The surface this nanobody covers is mostly helical, a patch of small and hydrophobic side chains with a tryptophan and acidic residues among them, bordered by a strand and loops. It belongs to a thioredoxin family protein from Chitinibacteraceae, and the sequence used may be one domain of that protein.

Target sequence: MKVTLYGPNTKVCHRAEVVLRQTLKAMGASVELEMVRDTAHIRAAHVTAPPEIEVDGHIVSCGRVPTSAEVVAWLDLH

Starting nanobody: ELQLVESGGGLVQAGGSLTVSCAASGFTVSDYANGWSRQAPGKERELVAAITSKGGTLYADTVKGRFTISRDNAKNTLYLQMNSLKPEDTAMYYCAKLVHRGGTTYEYWGQGTQVTVSG

Every structure and outcome here comes from computer modelling, and none has been checked by experiment. Residues are numbered sequentially along each chain, not by an antibody scheme.

In the starting model, the nanobody's binding loops (CDRs) all reach the target. Ala33 in CDR1 and Ser53 in CDR2 hydrogen-bond to target Asp76, Leu58 in CDR2 rests on the helix carrying target Met27, and His100 in CDR3 meets target Trp74. Each variant makes its replacements in the current lead, the best nanobody so far.

What is the predicted verdict on Ala50Ser with Ser53Thr: tighter, looser or the same binding? Looser. In the current lead, CDR2's Ala50 lies against target Val72, and Ser53 makes hydrogen bonds to target Asp76, including through the backbone. The variant cannot be placed reliably on the target, so its contacts are unknown. A hydroxyl beside valine or an extra methyl beside aspartate might be the trouble.

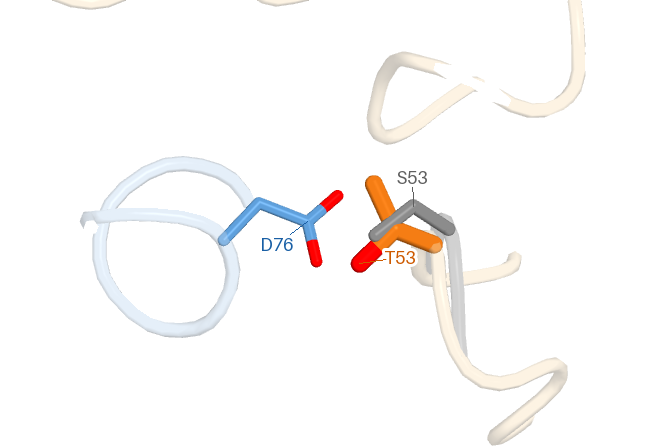
Ser53Thr near target Asp76, with the variant laid onto the earlier design's pose, the old side chain in gray, the new one in orange and the target in blue. The close-ups each come from a single predicted structure, whose polar contacts are dashed; the text follows the consensus of the predictions, so the two can differ.

Which word fits the modelled binding of the Ala33Leu and Lys54Ser variant, stronger or weaker? Weaker. Binder Ala33 sits directly against target Asp76, while Lys54 in CDR2 leans on target His78. No dependable arrangement emerges for the variant. Leucine may crowd the aspartate, or serine may fall short of the histidine, but the two effects cannot be separated.

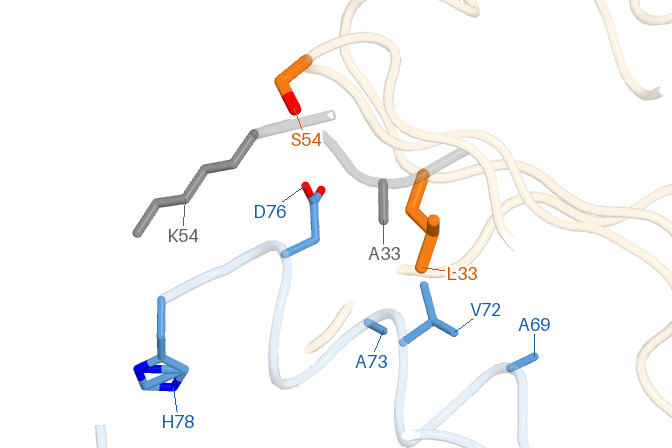
Ala33Leu and Lys54Ser, with target Val72, Asp76 and His78.

What do you predict Gly56Asn and His100Phe do to complex formation? It is predicted to be favoured, and this variant becomes the current lead. Binder Phe100 keeps histidine's contacts with target Val60, Ala73, Trp74 and Leu77, though it gives up the hydrogen bond to Trp74. In CDR2, Gly56 only grazes target Met27, and Asn56 finds no lasting partner. A nonpolar ring plausibly suits that hydrophobic cluster, although either replacement could contribute.

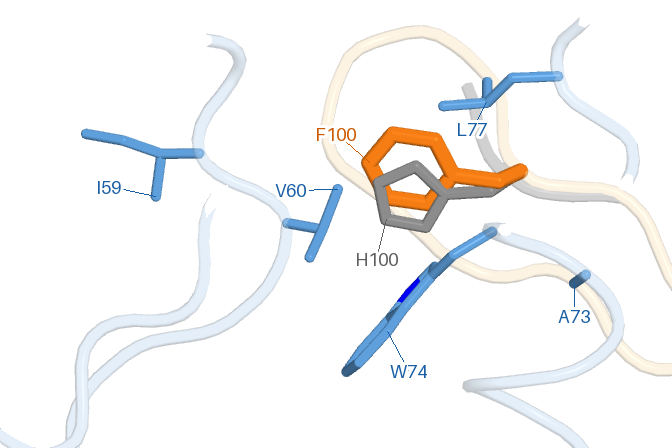
His100Phe among target Val60, Ala73, Trp74 and Leu77.

Is a variant with Phe100Leu and Thr105Asn expected to keep, gain or lose binding? It is likely to lose a great deal. In the current lead, Phe100 covers the hydrophobic cluster, while its CDR3 neighbour Thr105 touches target Glu70 and hydrogen-bonds to target Trp74. The variant's position on the target is too uncertain to read. Leucine may be a poor substitute for a broad, flat ring, but this pair alone cannot show that.

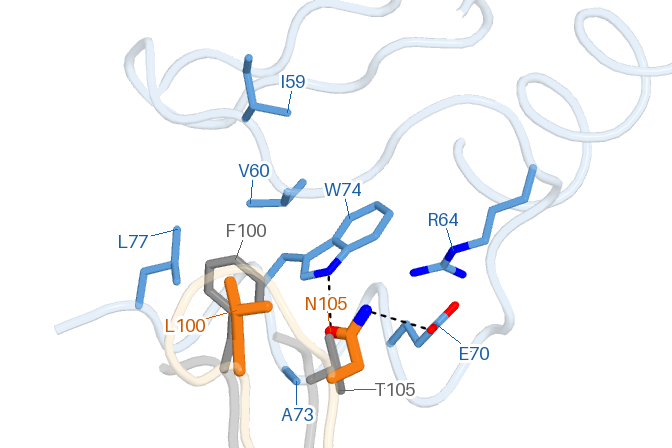
Phe100Leu and Thr105Asn, with target Val60, Glu70, Trp74 and Leu77.

Do Ser53His and Leu98Trp make predicted binding tighter, looser or no different? Looser. Binder Ser53 hydrogen-bonds to target Asp76, and Leu98 in CDR3 fits against target Ala69 and Val72. Both replacements put larger rings where smaller side chains already meet the helix. Crowding is a reasonable guess, though there is no trustworthy model of this complex to confirm it.

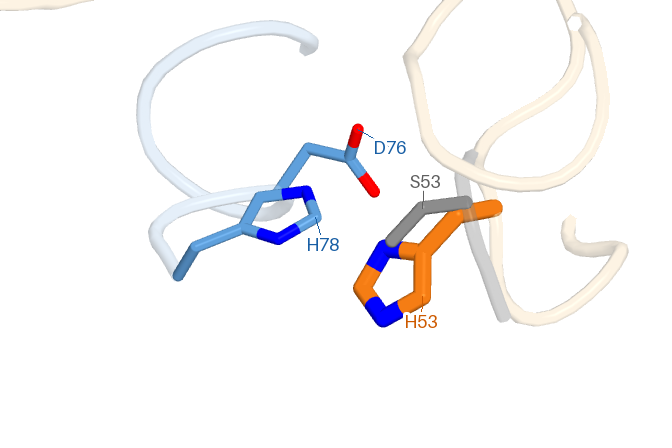
Ser53His beside target Asp76 and His78.

Is modelled binding stronger or weaker with Thr105Asn alone? Stronger, and the replacement joins the current lead. Like threonine, binder Asn105 touches target Glu70 and hydrogen-bonds to target Trp74, so the contacts do not explain the gain, though the amide may offer better geometry. The result also points to Phe100Leu as the likely cause of the earlier pair's large loss.

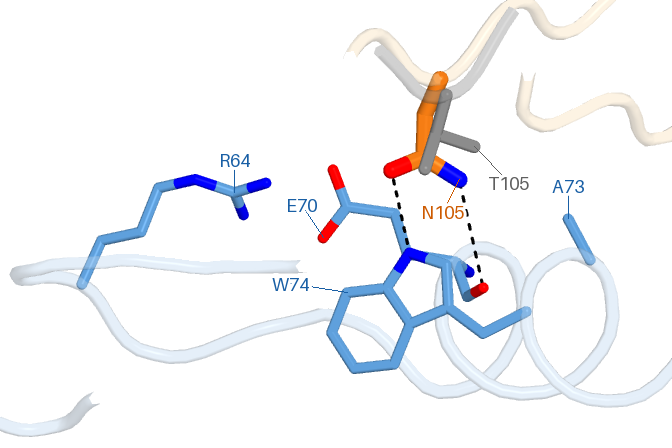
Thr105Asn, with target Arg64, Glu70, Ala73 and Trp74.

How would you expect Leu58Tyr to affect complex formation? It is predicted to be strongly favoured, and Tyr58 is carried forward. Leucine at this CDR2 position contacts target Thr23, Ala26 and Met27. Tyrosine keeps these and also reaches target Ser68 and Val72, so the benefit probably comes from spanning both helices. Elsewhere, binder Thr52 settles against target Asp76, and binder Leu98 loses touch with target Val72.

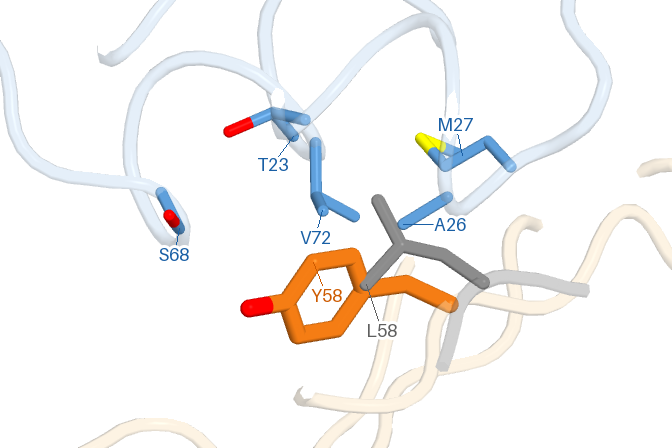
Leu58Tyr, with target Thr23, Ala26, Met27, Ser68 and Val72.

Should we expect the Glu107Lys variant to keep, gain or lose binding? It is likely to lose binding. Glu107 in CDR3 sits near target Glu70, so reversing its charge looks attractive on paper. Yet the lysine forms no salt bridge and merely brushes target Ala69, while binder Leu98 regains target Val72. These contacts leave the loss unexplained.

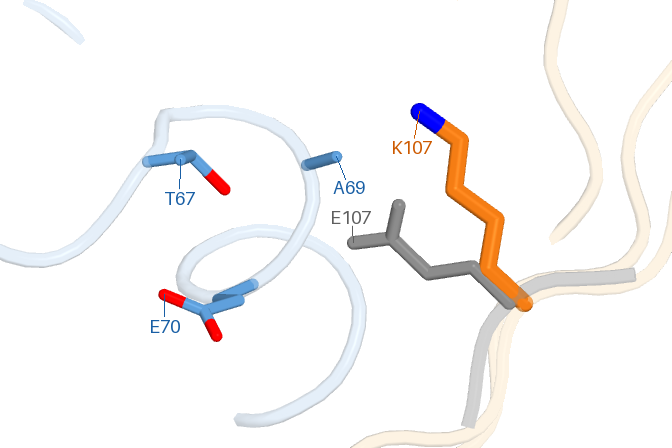
Glu107Lys near target Thr67, Ala69 and Glu70.

What is the verdict on Tyr32Val with Asn105Asp: tighter, looser or the same? Predicted binding is looser. Position 32 in CDR1 hardly meets target Asp76 with either side chain. Binder Asp105 retains the hydrogen bond to target Trp74 but puts a negative charge against target Glu70. Binder Phe100 also loses target Ala73, binder Leu98 trades target Ala69 for Val72, and binder Glu107 is no longer near that glutamate. Repulsion at position 105 is plausible, though the valine may share the blame.

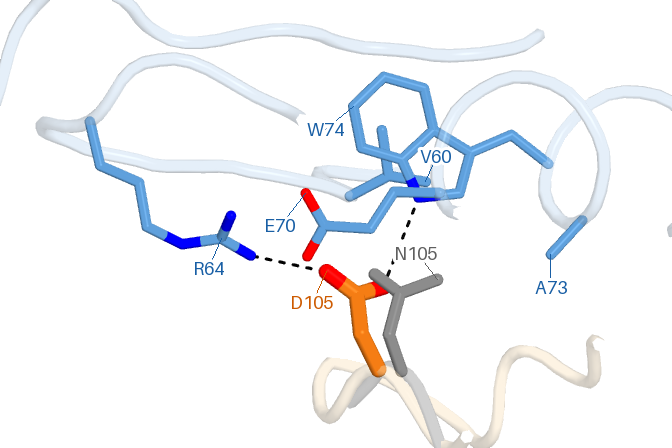
Asn105Asp, with target Arg64, Glu70 and Trp74.

Stronger or weaker: which describes the predicted binding of Ala33Asn? Much weaker. Binder Ala33 makes a backbone hydrogen bond to target Asp76. Asparagine still touches that residue but loses the bond, forming one to the backbone of target Val72 instead, and binder Leu98 also regains that valine. The exchange appears to be a poor one, suggesting that a small side chain lets CDR1 approach the aspartate properly.

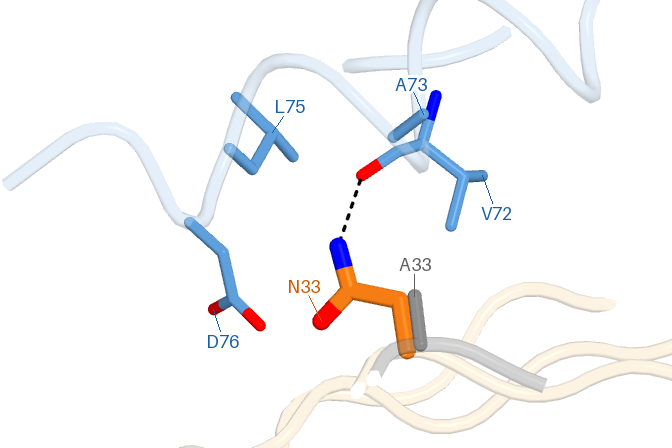
Ala33Asn, with target Val72, Ala73, Leu75 and Asp76.

What is your prediction for complex formation with Thr52Tyr? It is computed to be strongly disfavoured. Thr52 in CDR2 rests on target Asp76, and tyrosine extends that contact to target Met27, Val72 and Leu75. Touching more of the target does not help here. The contacts give no clear reason, although the ring may be awkward to accommodate beside the hydrogen bonds to the aspartate.

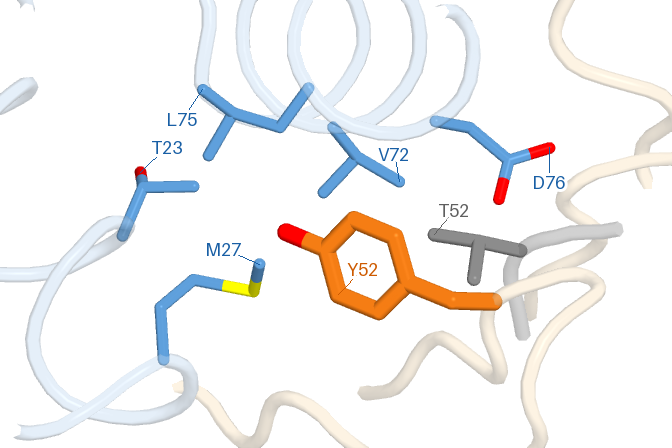
Thr52Tyr, with target Met27, Val72, Leu75 and Asp76.

Is the Thr52Asn and Phe100His variant expected to keep, gain or lose binding? A loss is likely. Binder Asn52 stays against target Asp76, and binder His100 meets target Val60, Ala73, Trp74 and Leu77, just as phenylalanine does. A more polar ring may suit those partners less well, which agrees with the earlier gain involving His100Phe, but neither comparison isolates that exchange.

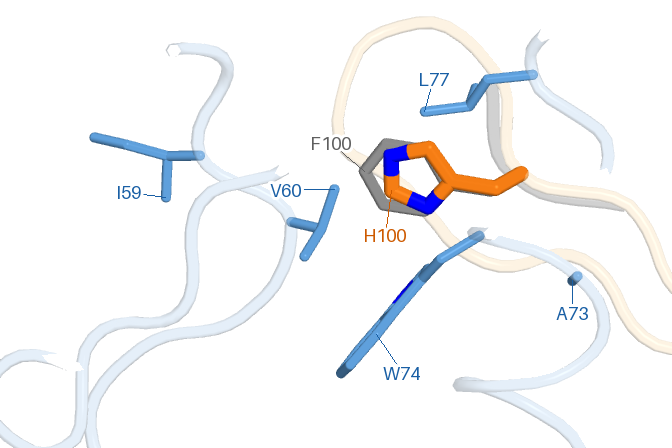
Phe100His among target Val60, Ala73, Trp74 and Leu77.

Does Tyr58Asn leave modelled binding tighter, looser or unchanged? Far looser. Binder Asn58 holds on to target Ala26 and Met27 but no longer reaches target Thr23, Ser68 or Val72. The short polar side chain does not bridge the helices, which supports the idea that tyrosine's size and ring surface are what matter here.

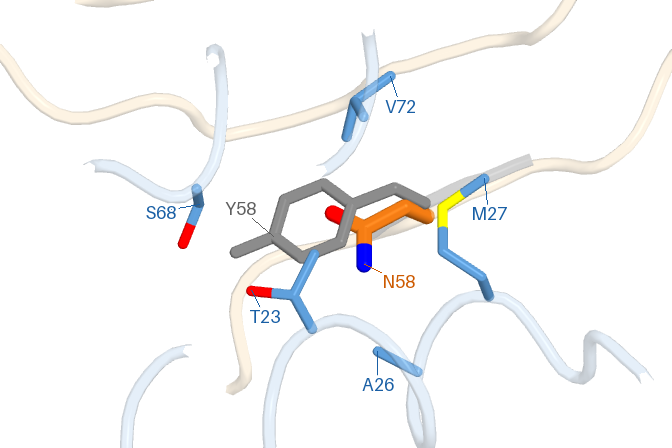
Tyr58Asn, with target Thr23, Ala26, Met27, Ser68 and Val72.

Would you call the Tyr32Lys variant's predicted binding stronger or weaker? Weaker. Binder Tyr32 makes only glancing contact with target Asp76, and lysine does no more despite its complementary charge. Meanwhile, binder Leu98 recovers target Val72, and binder Glu107 is no longer close to target Glu70. The direct contacts say little, but tyrosine may help to shape CDR1, since both variants that remove it fare worse.

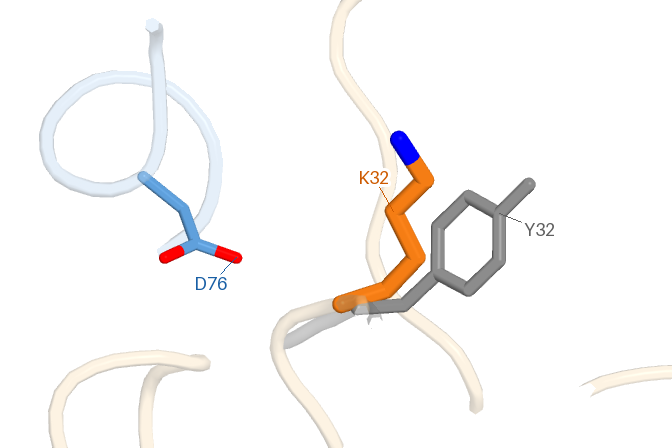
Tyr32Lys near target Asp76.

How is Thr57Leu predicted to affect complex formation? It leaves it about the same, so the current lead keeps threonine. Either side chain at this CDR2 position only skims target Ala26 and Met27. Extra hydrophobic surface presumably earns little when it has almost nothing to lie against.

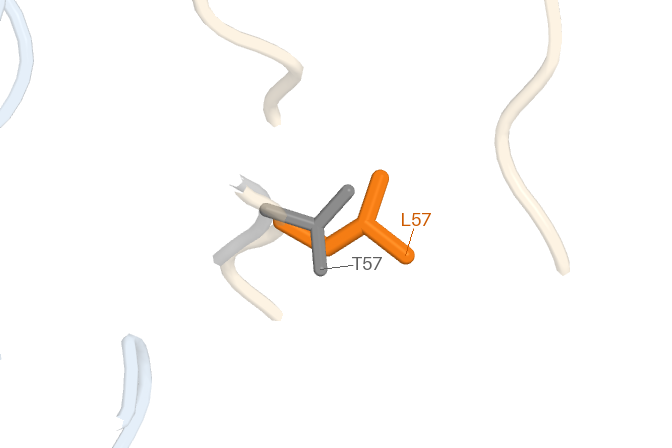
Thr57Leu, with no target residue close enough to be drawn.

Is Asn105Thr expected to keep, gain or lose binding to the target? It is likely to lose binding. The restored binder Thr105 still touches target Glu70 but here lacks the hydrogen bond to target Trp74, and binder Glu107 no longer sits near the glutamate. Threonine does make that bond in an earlier lead, so asparagine may simply hold it more dependably.

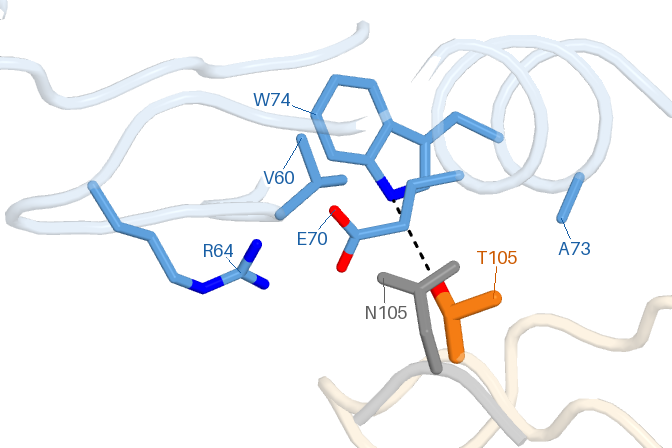
Asn105Thr, with target Arg64, Glu70, Ala73 and Trp74.

What verdict do Tyr58Leu and Leu98Tyr receive: tighter, looser or the same? Predicted binding is far looser. Binder Leu58 retains only target Met27 from tyrosine's broad footprint, while binder Tyr98 touches target Ala69 just as leucine does. Losing the bridge between the helices probably explains much of the drop, although added bulk at position 98 may also cost something.

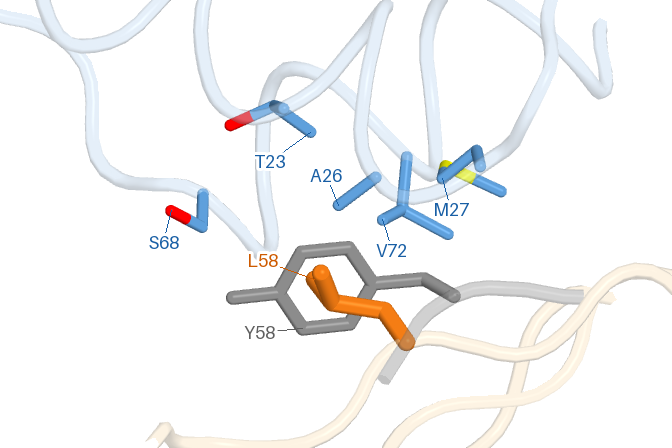
Tyr58Leu, with target Thr23, Ala26, Met27, Ser68 and Val72.

The best design overall is the lead established by Leu58Tyr, which also carries Gly56Asn, His100Phe and Thr105Asn. It is predicted to bind far better than the starting nanobody, and its interface is modelled with moderate confidence.

Final nanobody: ELQLVESGGGLVQAGGSLTVSCAASGFTVSDYANGWSRQAPGKERELVAAITSKGNTYYADTVKGRFTISRDNAKNTLYLQMNSLKPEDTAMYYCAKLVFRGGTNYEYWGQGTQVTVSG

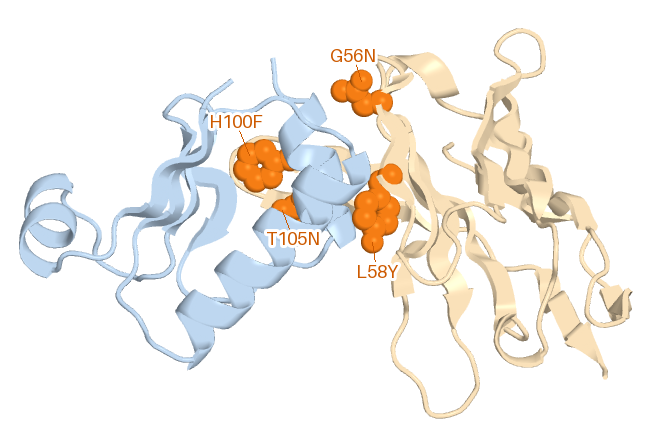
The whole final complex, with the target in pale blue, the binder in pale orange and the side chains that differ from the start as orange spheres.

For this target, the predictions favour aromatic side chains on its hydrophobic patches. The clearest case is binder Tyr58, which spans the helices bearing target Met27 and Val72, and where leucine and asparagine do much worse. Binder Phe100 appears to suit the cluster of target Val60, Ala73, Trp74 and Leu77, although that evidence comes from paired replacements. Nearby, binder position 105 does best with asparagine, a neutral hydrogen-bonding partner for target Trp74 that adds no negative charge beside target Glu70.

Around target Asp76, the models favour keeping the binder's compact Ala33, Thr52 and Ser53. Binder Ala50, Leu98 and the framework residue Leu47 supply nonpolar contact along target Ser68, Ala69 and Val72. The predictions argue against extra bulk at binder positions 33 and 52, and less certainly at 53 and 98. They also argue against placing lysine at binder position 32 or 107 simply because an acidic target residue lies close by.